# Substitutions in a minibinder against a type I restriction enzyme R protein N-terminal domain-containing protein

## The starting design

The starting design was a 66-residue minibinder modelled against a type I restriction enzyme R protein N-terminal domain-containing protein from the Terrabacteria group.

Target sequence: MDKMMALYYDKVGEYVRDMAIEGLYTMPSFRPDLVIENADGHPIAVVEVKSRLNLSTDVATEMRRNILERGLPVHIPYFLLLSQDIGYLWKESKRNGSEETPAYVFPMDKVIARYSKRASDRRLYETELSLLVLQWLTHLSTEALEASEEPEKTLALSGFSDSIKHAMVLIEEEL

Starting binder sequence: MDYFYIRLIIKDGDKEQYLIVRVRGFPPEEEIEKYLEKLKEIAGDNPQKLEVYDPSGKKIKIYEIK

Structure prediction before any mutation:
């Protein structure tokens, strides 16, 4: 499995060429911090990253509502809102159109501890956290992580980990 | 507007991890270099490389960190 995961990473150049040649590549007007796309370029998840501690469920729910109102134009199966201490996951309801509280809440402190080379008590800026989350979710999507502890255990139970298997995790930037 | 792609290569022992950044617009070299400095804050002393791909998927530039 580790060898297959490395093979998926080597396909970045092929992915870019295929999307450009076919003309299928269209950026949405809303620009999430990260997006997770299947092999066909269809979005599976959007990920928002916040440089904020002690983010409550109520505030997270309001943040997501505001983001969706700004024009996330399609129904995307998963929505993640992540900070360095806590993460929230929404799973799209089959009823459609109703906003819901997060389906899952999970700690992020162990993820930060595993991937950050800096002192763990330092607050991370959104760019730093986005790159750390990119590394983490790329490992998750390529099955490089086993789901024996949090938050991977919760993400496996939710169906998120299975849904993003072999997907591409991308940061969206405007430089 | 065209999209460029940046592939970040982070080595962890014998393993390489490839991370993808999708960039809207044509990135100036100075902005790419600032982005590399942010990557160093996260990656530490691991060897890193950055590859830039144009909208056609052609690799047009390589930056090596250290």
């Amino acid at each position: 499995m580790d060898k297959m995961m490395a093979l998926y990473y080597d396909k970045v150049g092929e992915y870019v060429r295929d999307m450009a040649i076919e003309g299928l590549y269209t950026m949405p007007s809303f620009r999430p911090d990260l997006v997770i796309e299947n092999a066909d370029g269809h979005p599976i998840a959007v990920v928002e990253v916040k440089s904020r501690l002690n983010l409550s469920t109520d505030v997270a729910t309001e943040m997501r509502r505001n983001i969706l109102e700004r024009g996330l134009p399609v129904h995307i199966p998963y929505f993640l809102l992540l900070s360095q201490d806590i993460g929230y996951l929404w799973k799209e309801s089959k009823r459609n159109g109703s906003e819901e509280t997060p389906a899952y809440v999970f700690p992020m402190d162990k993820v930060i501890a595993r991937y950050s080379k800096r002192a763990s008590d330092r607050r991370l800026y959104e760019t730093e956290l986005s790159l750390l989350v990119l590394q983490w979710l790329t490992h998750l999507s390529t099955e490089a992580l086993e789901a024996s502890e949090e938050p991977e255990k919760t993400l496996a139970l939710s169906g998120f980990s299975d849904s993003i298997k072999h997907a591409m995790v991308l940061i969206e930037e405007e430089l | 507007m065209d999209y460029f792609y940046i592939r970040l290569i982070i080595k962890d022992g014998d393993k390489e991890q490839y991370l993808i950044v999708r960039v809207r617009g044509f990135p100036p070299e100075e902005e790419i270099e600032k982005y590399l400095e942010k990557l160093k804050e996260i990656a530490g002393d691991n060897p890193q490389k950055l590859e830039v791909y144009d909208p056609s998927g052609k690799k047009i530039k390589i930056y090596e960190i250290k």

All structures and binding effects here are computational estimates that only experiments could confirm.

The binder's second strand paired with a target strand, with binder Ile20, Arg22 and Arg24 making backbone hydrogen bonds to target Ile171 and Glu173. Binder Gln17 and Leu19 lay against the target helix carrying Gln135, while the binder's first helix reached target Thr127 and Glu128. Each mutant was compared with the reference, the best design up to that point.

## Gln17Phe and Arg22Tyr

This mutant was predicted to bind worse and had no reliable pose. Binder Gln17 had hydrogen-bonded to target Gln135 and His139, and binder Arg22 had formed salt bridges with target Glu37 and Glu172. Tyrosine cannot supply that charge, a plausible cost, although the two substitutions were not separated.

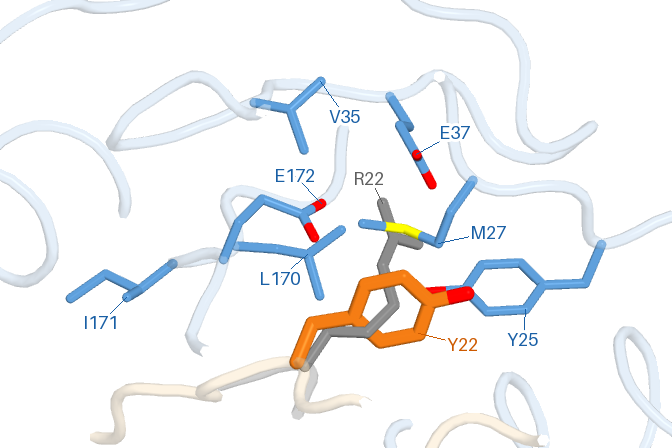
Arg22Tyr overlaid on the earlier pose near target Tyr25, Glu37 and Glu172, with the old side chain gray, the new one orange and target residues blue. The close-ups each come from a single predicted structure, whose polar contacts are dashed; the description keeps to bonds found in a majority of the models.

## Asp12Glu, Gln17Leu and Ala43Ser

These substitutions outperformed the starting design in silico by a wide margin and were carried forward. Binder Glu12, one carbon longer than aspartate, gained a hydrogen bond to target His139. Binder Leu17 traded the glutamine's hydrogen bonds for packing against target Thr138 and His139, while position 43 still only grazed target Lys117. The gain probably arose around His139, but no single substitution could be credited.

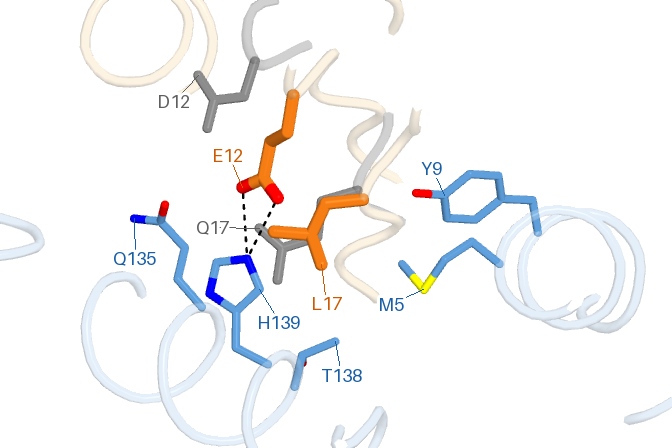
Gln17Leu and Asp12Glu beside target Gln135, Thr138 and His139.

## Tyr3Asn, Glu16Arg and Ile42Val

Predicted binding was far worse, with no dependable placement of the binder. Binder Tyr3 had rested on target Tyr25, and binder Ile42 on target Leu131 and Gln135, whereas binder Glu16 had been peripheral. Shrinking both packing residues may have removed needed nonpolar surface.

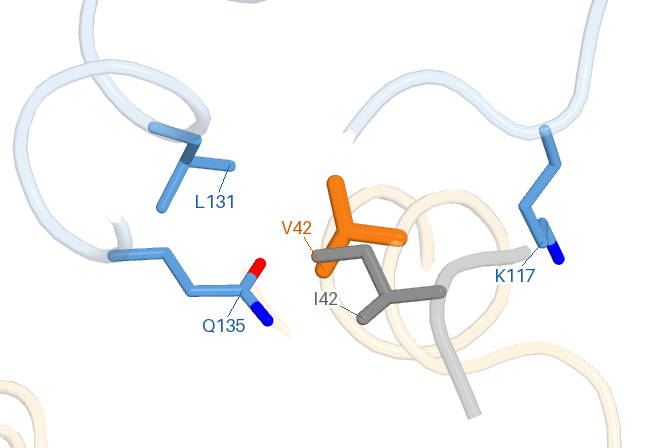
Ile42Val with target Lys117, Leu131 and Gln135.

## Val21Ile and Ile42Leu

This pair was predicted to bind better and became the reference. Binder Ile21 stayed against target Ile171 but lost contact with target Glu173. Binder Leu42 nestled among target Ser116, Leu124, Leu131 and Leu132, and its backbone hydrogen-bonded to that of target Lys117. Leucine branches farther from the backbone than isoleucine, which may suit this largely hydrophobic recess, though Val21Ile could also have contributed.

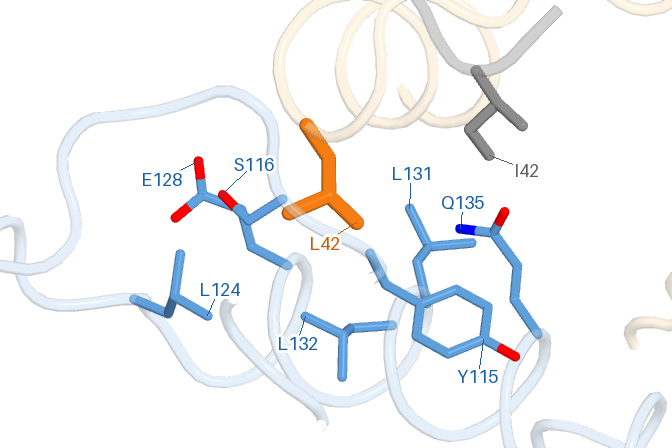
Ile42Leu among target Ser116, Leu124, Leu131 and Leu132, with the old binder overlaid on the new pose.

## Glu31Asp and Leu39Trp

The mutant performed about as well as the reference in silico and was not kept. Binder Asp31 preserved the contact with target Leu175. Binder Trp39 packed against target Gln135, which the leucine had only brushed, but the added bulk brought no evident benefit.

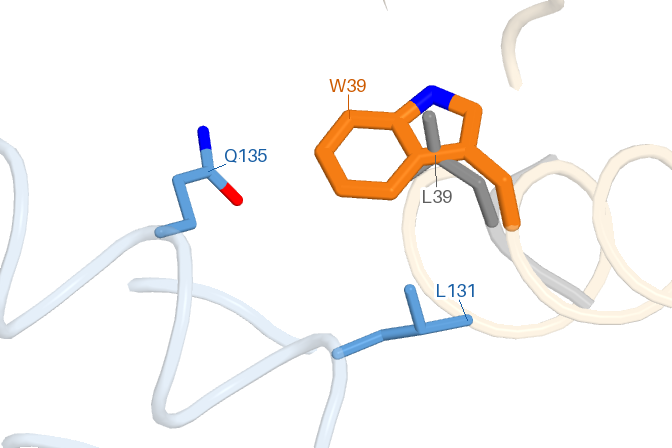
Leu39Trp next to target Leu131 and Gln135.

## Arg24Tyr and Tyr53Leu

Together these outperformed the reference in silico and were retained. Binder Tyr24 kept the backbone pairing with target Glu173, exchanged packing on target Glu174 for packing on Arg31 and Glu172, and hydrogen-bonded to Glu172. A ring with a hydroxyl can plausibly satisfy both the stems and the polar tips of such residues. Binder Leu53 lost the tyrosine's contact with target Gly13.

The pose also shifted, so that binder Lys34 gained a salt bridge to target Glu173 and binder Glu41 lost one to target Arg118. The improvement may therefore not have been purely local.

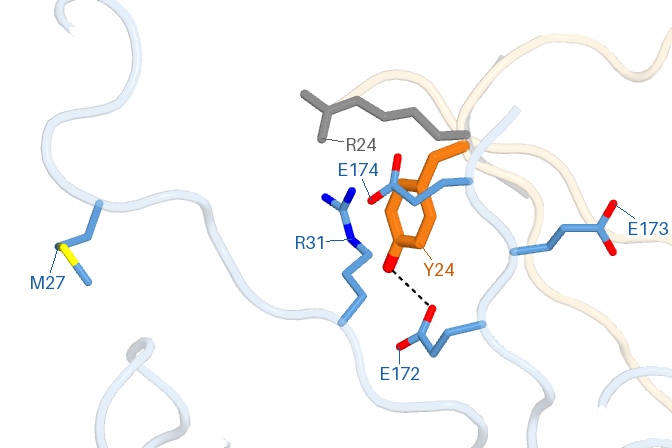
Arg24Tyr near target Arg31, Glu172, Glu173 and Glu174.

## Leu17Phe, Ile21Arg and Pro28Gly

The combination underperformed severely in silico, yielding no credible pose. Binder Leu17 had contacted target Thr138 and His139, binder Ile21 target Ile171, and binder Pro28 target Leu175. Placing arginine's charge against a hydrophobic residue was a likely liability, although the bulkier phenylalanine or more flexible glycine could have shared the blame.

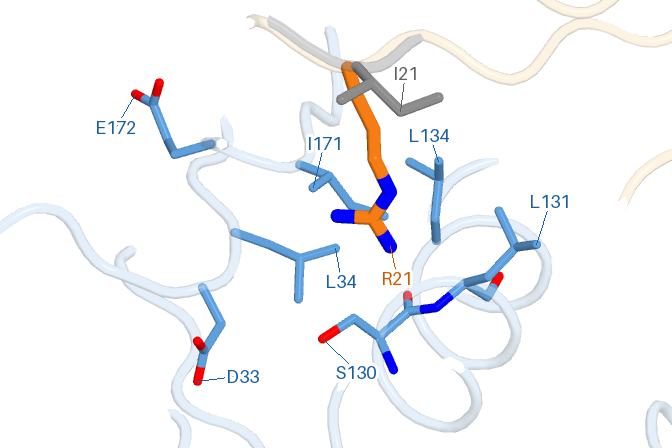
Ile21Arg overlaid on the earlier pose near target Leu131, Leu134 and Ile171.

## Leu19Glu, Tyr24Pro and Lys38Glu

This mutant was predicted to bind much worse and could not be positioned reliably. Glutamate put a charge where binder Leu19 had packed against target Leu134, Gln135 and Thr138. Proline lacks an amide hydrogen and fits strands poorly, so it may have broken the pairing with target Glu173. Binder Lys38 had contacted target Leu131, but the role of its charge reversal was unresolved.

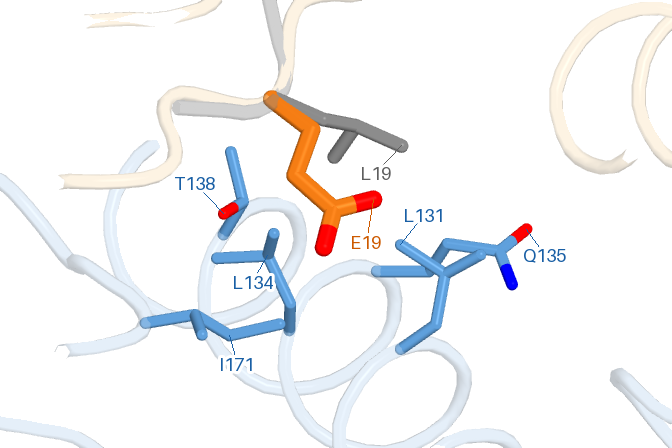
Leu19Glu overlaid on the earlier pose beside target Leu134, Gln135 and Thr138.

## Tyr18Leu, Ile20Tyr and Lys34Ser

Predicted binding was essentially unchanged, and the reference stood. Binder position 18 remained marginal, and binder Tyr20 covered target Met168 and Leu170 as isoleucine had. Binder Ser34 gave up the salt bridge to target Glu173, suggesting that this bridge was dispensable or its loss offset, perhaps by a new hydrogen bond from binder Tyr24 to target Arg31.

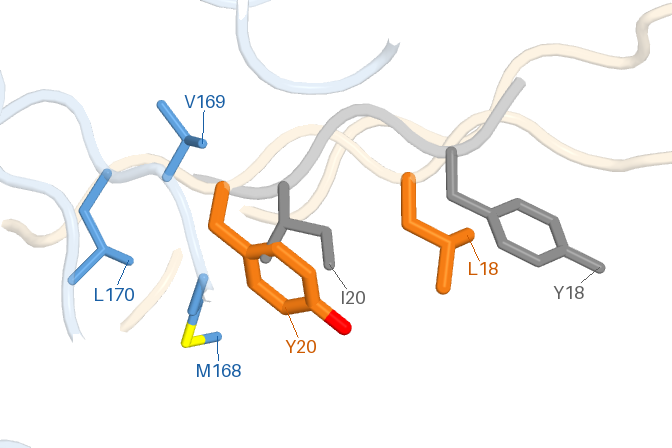
Ile20Tyr and Tyr18Leu with target Met168, Val169 and Leu170.

## Glu31Thr and Asp45Ala

These substitutions matched the reference in silico and were set aside. Binder Thr31 removed a negative charge near target Glu173 and packed against that residue, but lost target Leu175, so the effects may have cancelled. Binder position 45 made no stable contact in either form.

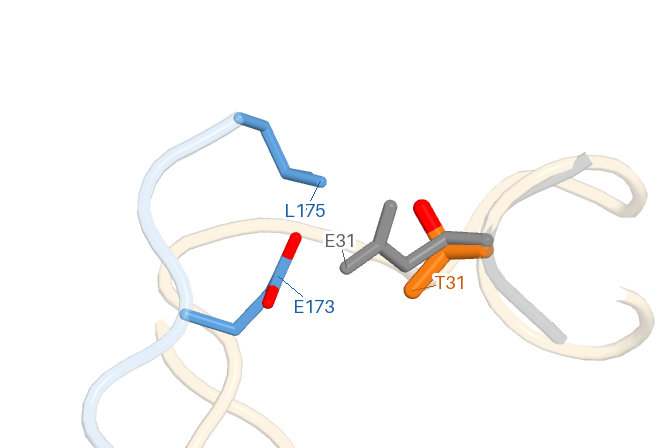
Glu31Thr near target Glu173 and Leu175, with the old binder overlaid on the new pose.

## Glu12Tyr, Leu17Ile and Leu42Lys

The mutant fell far below the reference in predicted binding and lacked a trustworthy pose. It altered both binder Glu12 and Leu17, which had engaged target His139, and put a charge where binder Leu42 had met target Leu131. Disruption at either site could have explained the result.

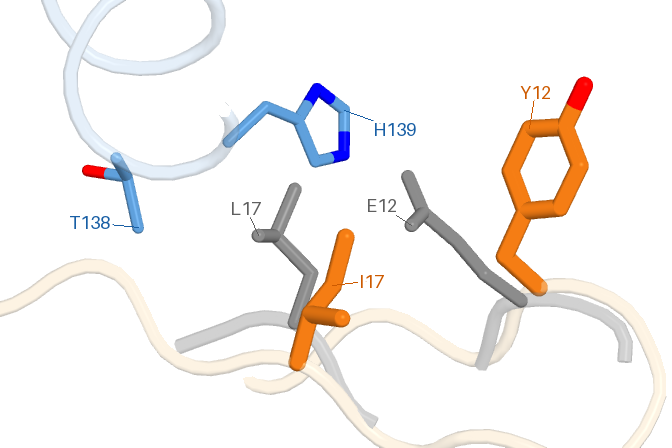
Glu12Tyr and Leu17Ile overlaid on the earlier pose beside target Thr138 and His139.

## Tyr18Phe, Val23Ser and Tyr35Gly

This set also underperformed heavily in silico, and no convincing complex emerged. Binder Val23 had packed against target Leu175, and binder Tyr35 had both packed against and hydrogen-bonded to target Glu173. Losing these side chains, with glycine possibly weakening the helix, seemed a likelier cause than the change at position 18, which had tolerated leucine.

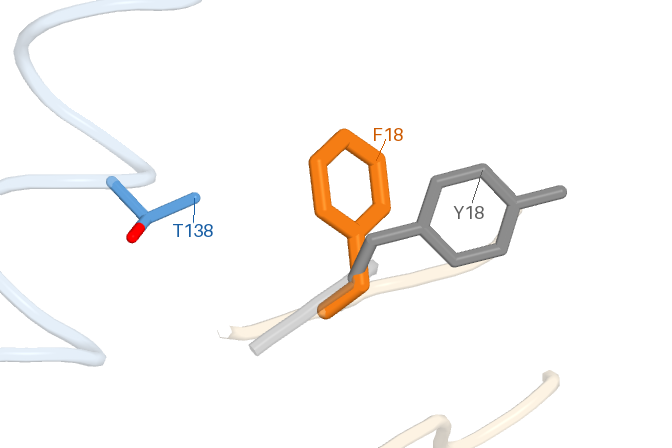
Tyr18Phe overlaid on the earlier pose near target Thr138.

## Ile20Tyr, Glu37Lys and Lys38Ala

The mutant was predicted to bind better and replaced the reference. Binder Tyr20 again kept the isoleucine's contacts, and binder position 37 made no lasting contact with the target. Binder Ala38 lay against target Thr127 and Glu128, whereas lysine had contacted Leu131. Binder Val23 and Glu31 also gained packing on target Glu173.

Because Ile20Tyr had appeared earlier without a net gain, the helix substitutions may have mattered more, perhaps because the small alanine let the helix settle against the target.

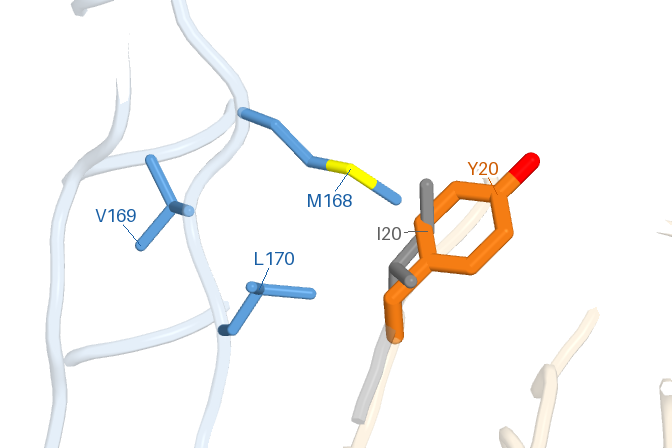
Ile20Tyr beside target Met168, Val169 and Leu170.

## Tyr20Met and Ser56Tyr

This pair made little difference to predicted binding and was not adopted. Binder Met20 retained target Leu170 and the backbone bond to Ile171 but lost Met168, while binder position 56 stayed off the interface. Position 20 thus appeared to accept several large, mostly nonpolar side chains.

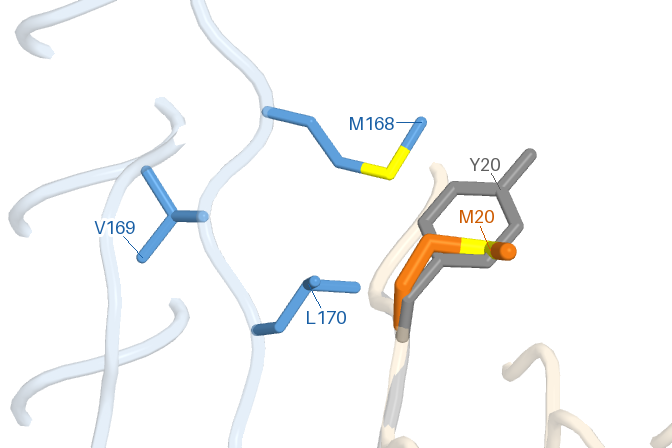
Tyr20Met with target Met168, Val169 and Leu170.

## Ile21Thr and Ser43Val

Binding was predicted to be much worse. Binder Thr21 still contacted target Ile171, and binder Val43 only skimmed target Lys117 and Gln135. Elsewhere, binder Tyr24 lost its hydrogen bond to target Arg31, and binder Pro28 and Glu31 lost packing on target Leu175 and Glu173, respectively. A polar hydroxyl beside Ile171 may have been costly, as may valine's poor helix propensity, but the local contacts did not account for so large a drop.

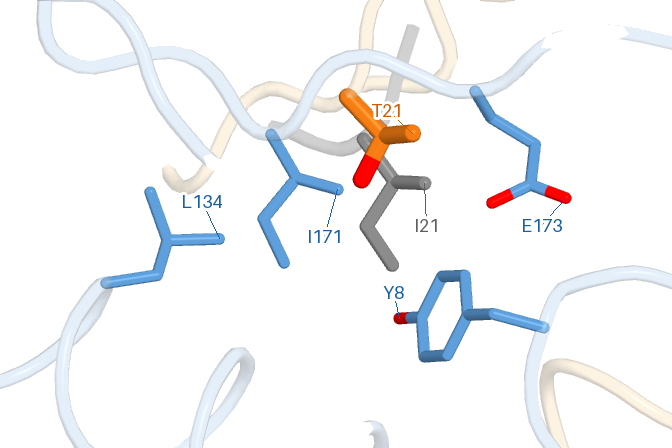
Ile21Thr near target Leu134, Ile171 and Glu173.

## Leu39Tyr and Pro55Lys

The result in silico was level with the reference, which was kept. Binder Tyr39 made only glancing contact with target Leu131 and Gln135, and binder position 55 had no stable partner. A salt bridge between binder Glu41 and target Arg118, present again in the reference, disappeared without apparent cost.

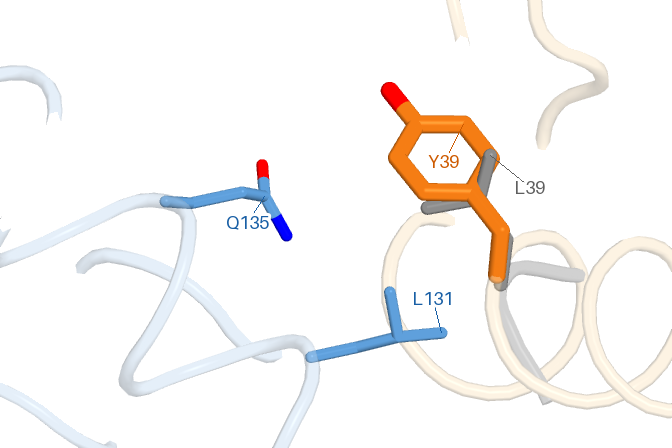
Leu39Tyr next to target Leu131 and Gln135.

## Glu31Thr, Ala38Glu and Asn46Asp

No appreciable change in binding was predicted, and these substitutions were dropped. Binder Glu38 kept contact with target Thr127 but brought a like charge near target Glu128, while binder Thr31 removed one near target Glu173. Binder position 46 remained off the interface. Position 38 therefore did not seem to require a small residue, and the earlier Lys38Glu was probably not the main cause of that mutant's loss.

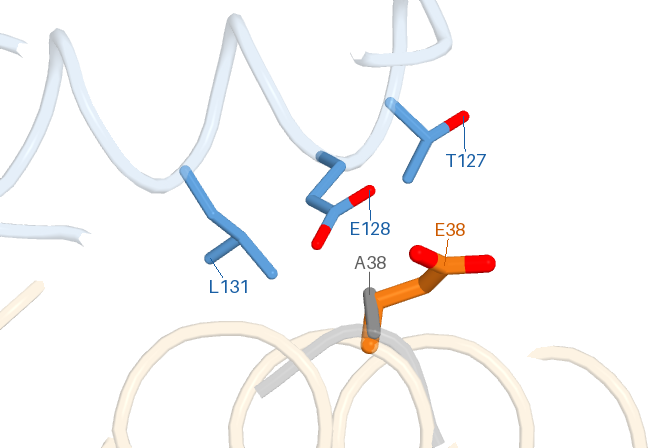
Ala38Glu beside target Thr127, Glu128 and Leu131.

## Pro27Met, Lys34Gly and Leu42Ile

This mutant strongly underperformed the reference in silico, and its pose shifted. Binder Ile42 kept the backbone bond to target Lys117 but lost target Leu124 and Leu131 while picking up Glu128, consistent with leucine fitting the recess better. Binder Gly34 lost the salt bridge to target Glu173 and may have loosened the helix. Binder Met27 reached Glu173, whereas binder Val23 lost both it and target Leu175. The individual contributions could not be separated.

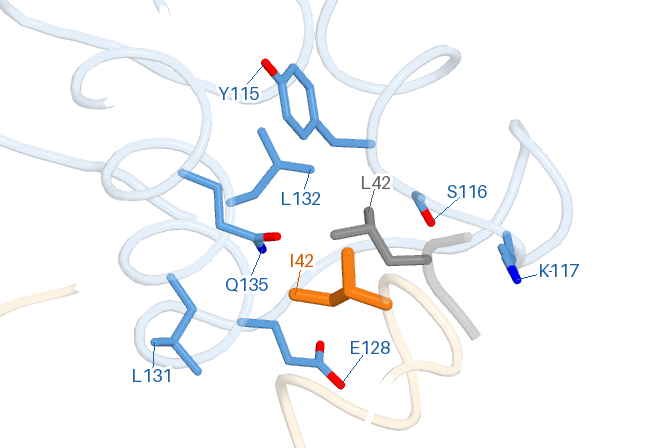
Leu42Ile among target Ser116, Lys117, Glu128, Leu131 and Leu132.

## The final design

The best design overall carried Asp12Glu, Gln17Leu, Ile20Tyr, Val21Ile, Arg24Tyr, Glu37Lys, Lys38Ala, Ile42Leu, Ala43Ser and Tyr53Leu. It was predicted to bind far better than the starting design, with a confidently modelled interface.

Final binder sequence: MDYFYIRLIIKEGDKELYLYIRVYGFPPEEEIEKYLKALKELSGDNPQKLEVLDPSGKKIKIYEIK

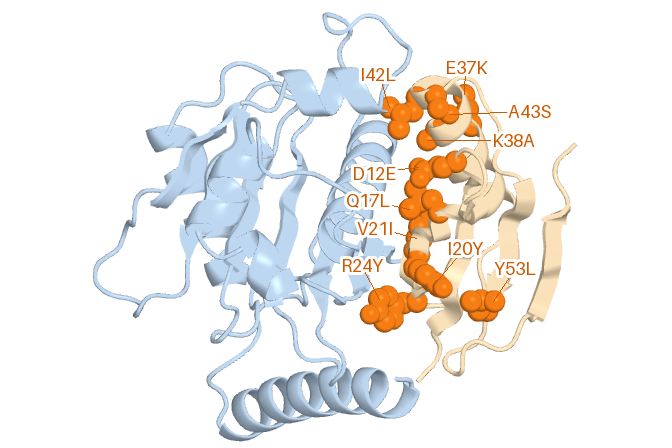
The final complex, with the target pale blue, the binder pale orange and side chains that differ from the start shown as orange spheres.

## What the predictions favored

The predictions favored a binder strand paired with target Ile171 and Glu173 and flanked by hydrophobic packing, although every substitution was assessed alongside others. The preferred binder residues were leucine at 17 and 19 against the target helix, isoleucine at 21 against target Ile171, valine at 23 against target Leu175, and leucine at 42 in the recess formed by target Leu124, Leu131 and Leu132.

Polar support came from binder Glu12 at target His139, binder Arg22 at target Glu37 and Glu172, binder Tyr24 at target Arg31 and Glu172, and binder Tyr35 at target Glu173. Binder position 20 accepted isoleucine, tyrosine or methionine, and positions 18, 31, 38 and 39 were fairly permissive. Enlarging position 39 brought no evident gain.

The changes to avoid, judging from the mutants predicted to bind worse, were charged or polar residues at binder positions 19, 21, 23 and 42, β-branched residues at 42, loss of the arginine at 22, proline in the pairing strand and glycine in the contacting helix.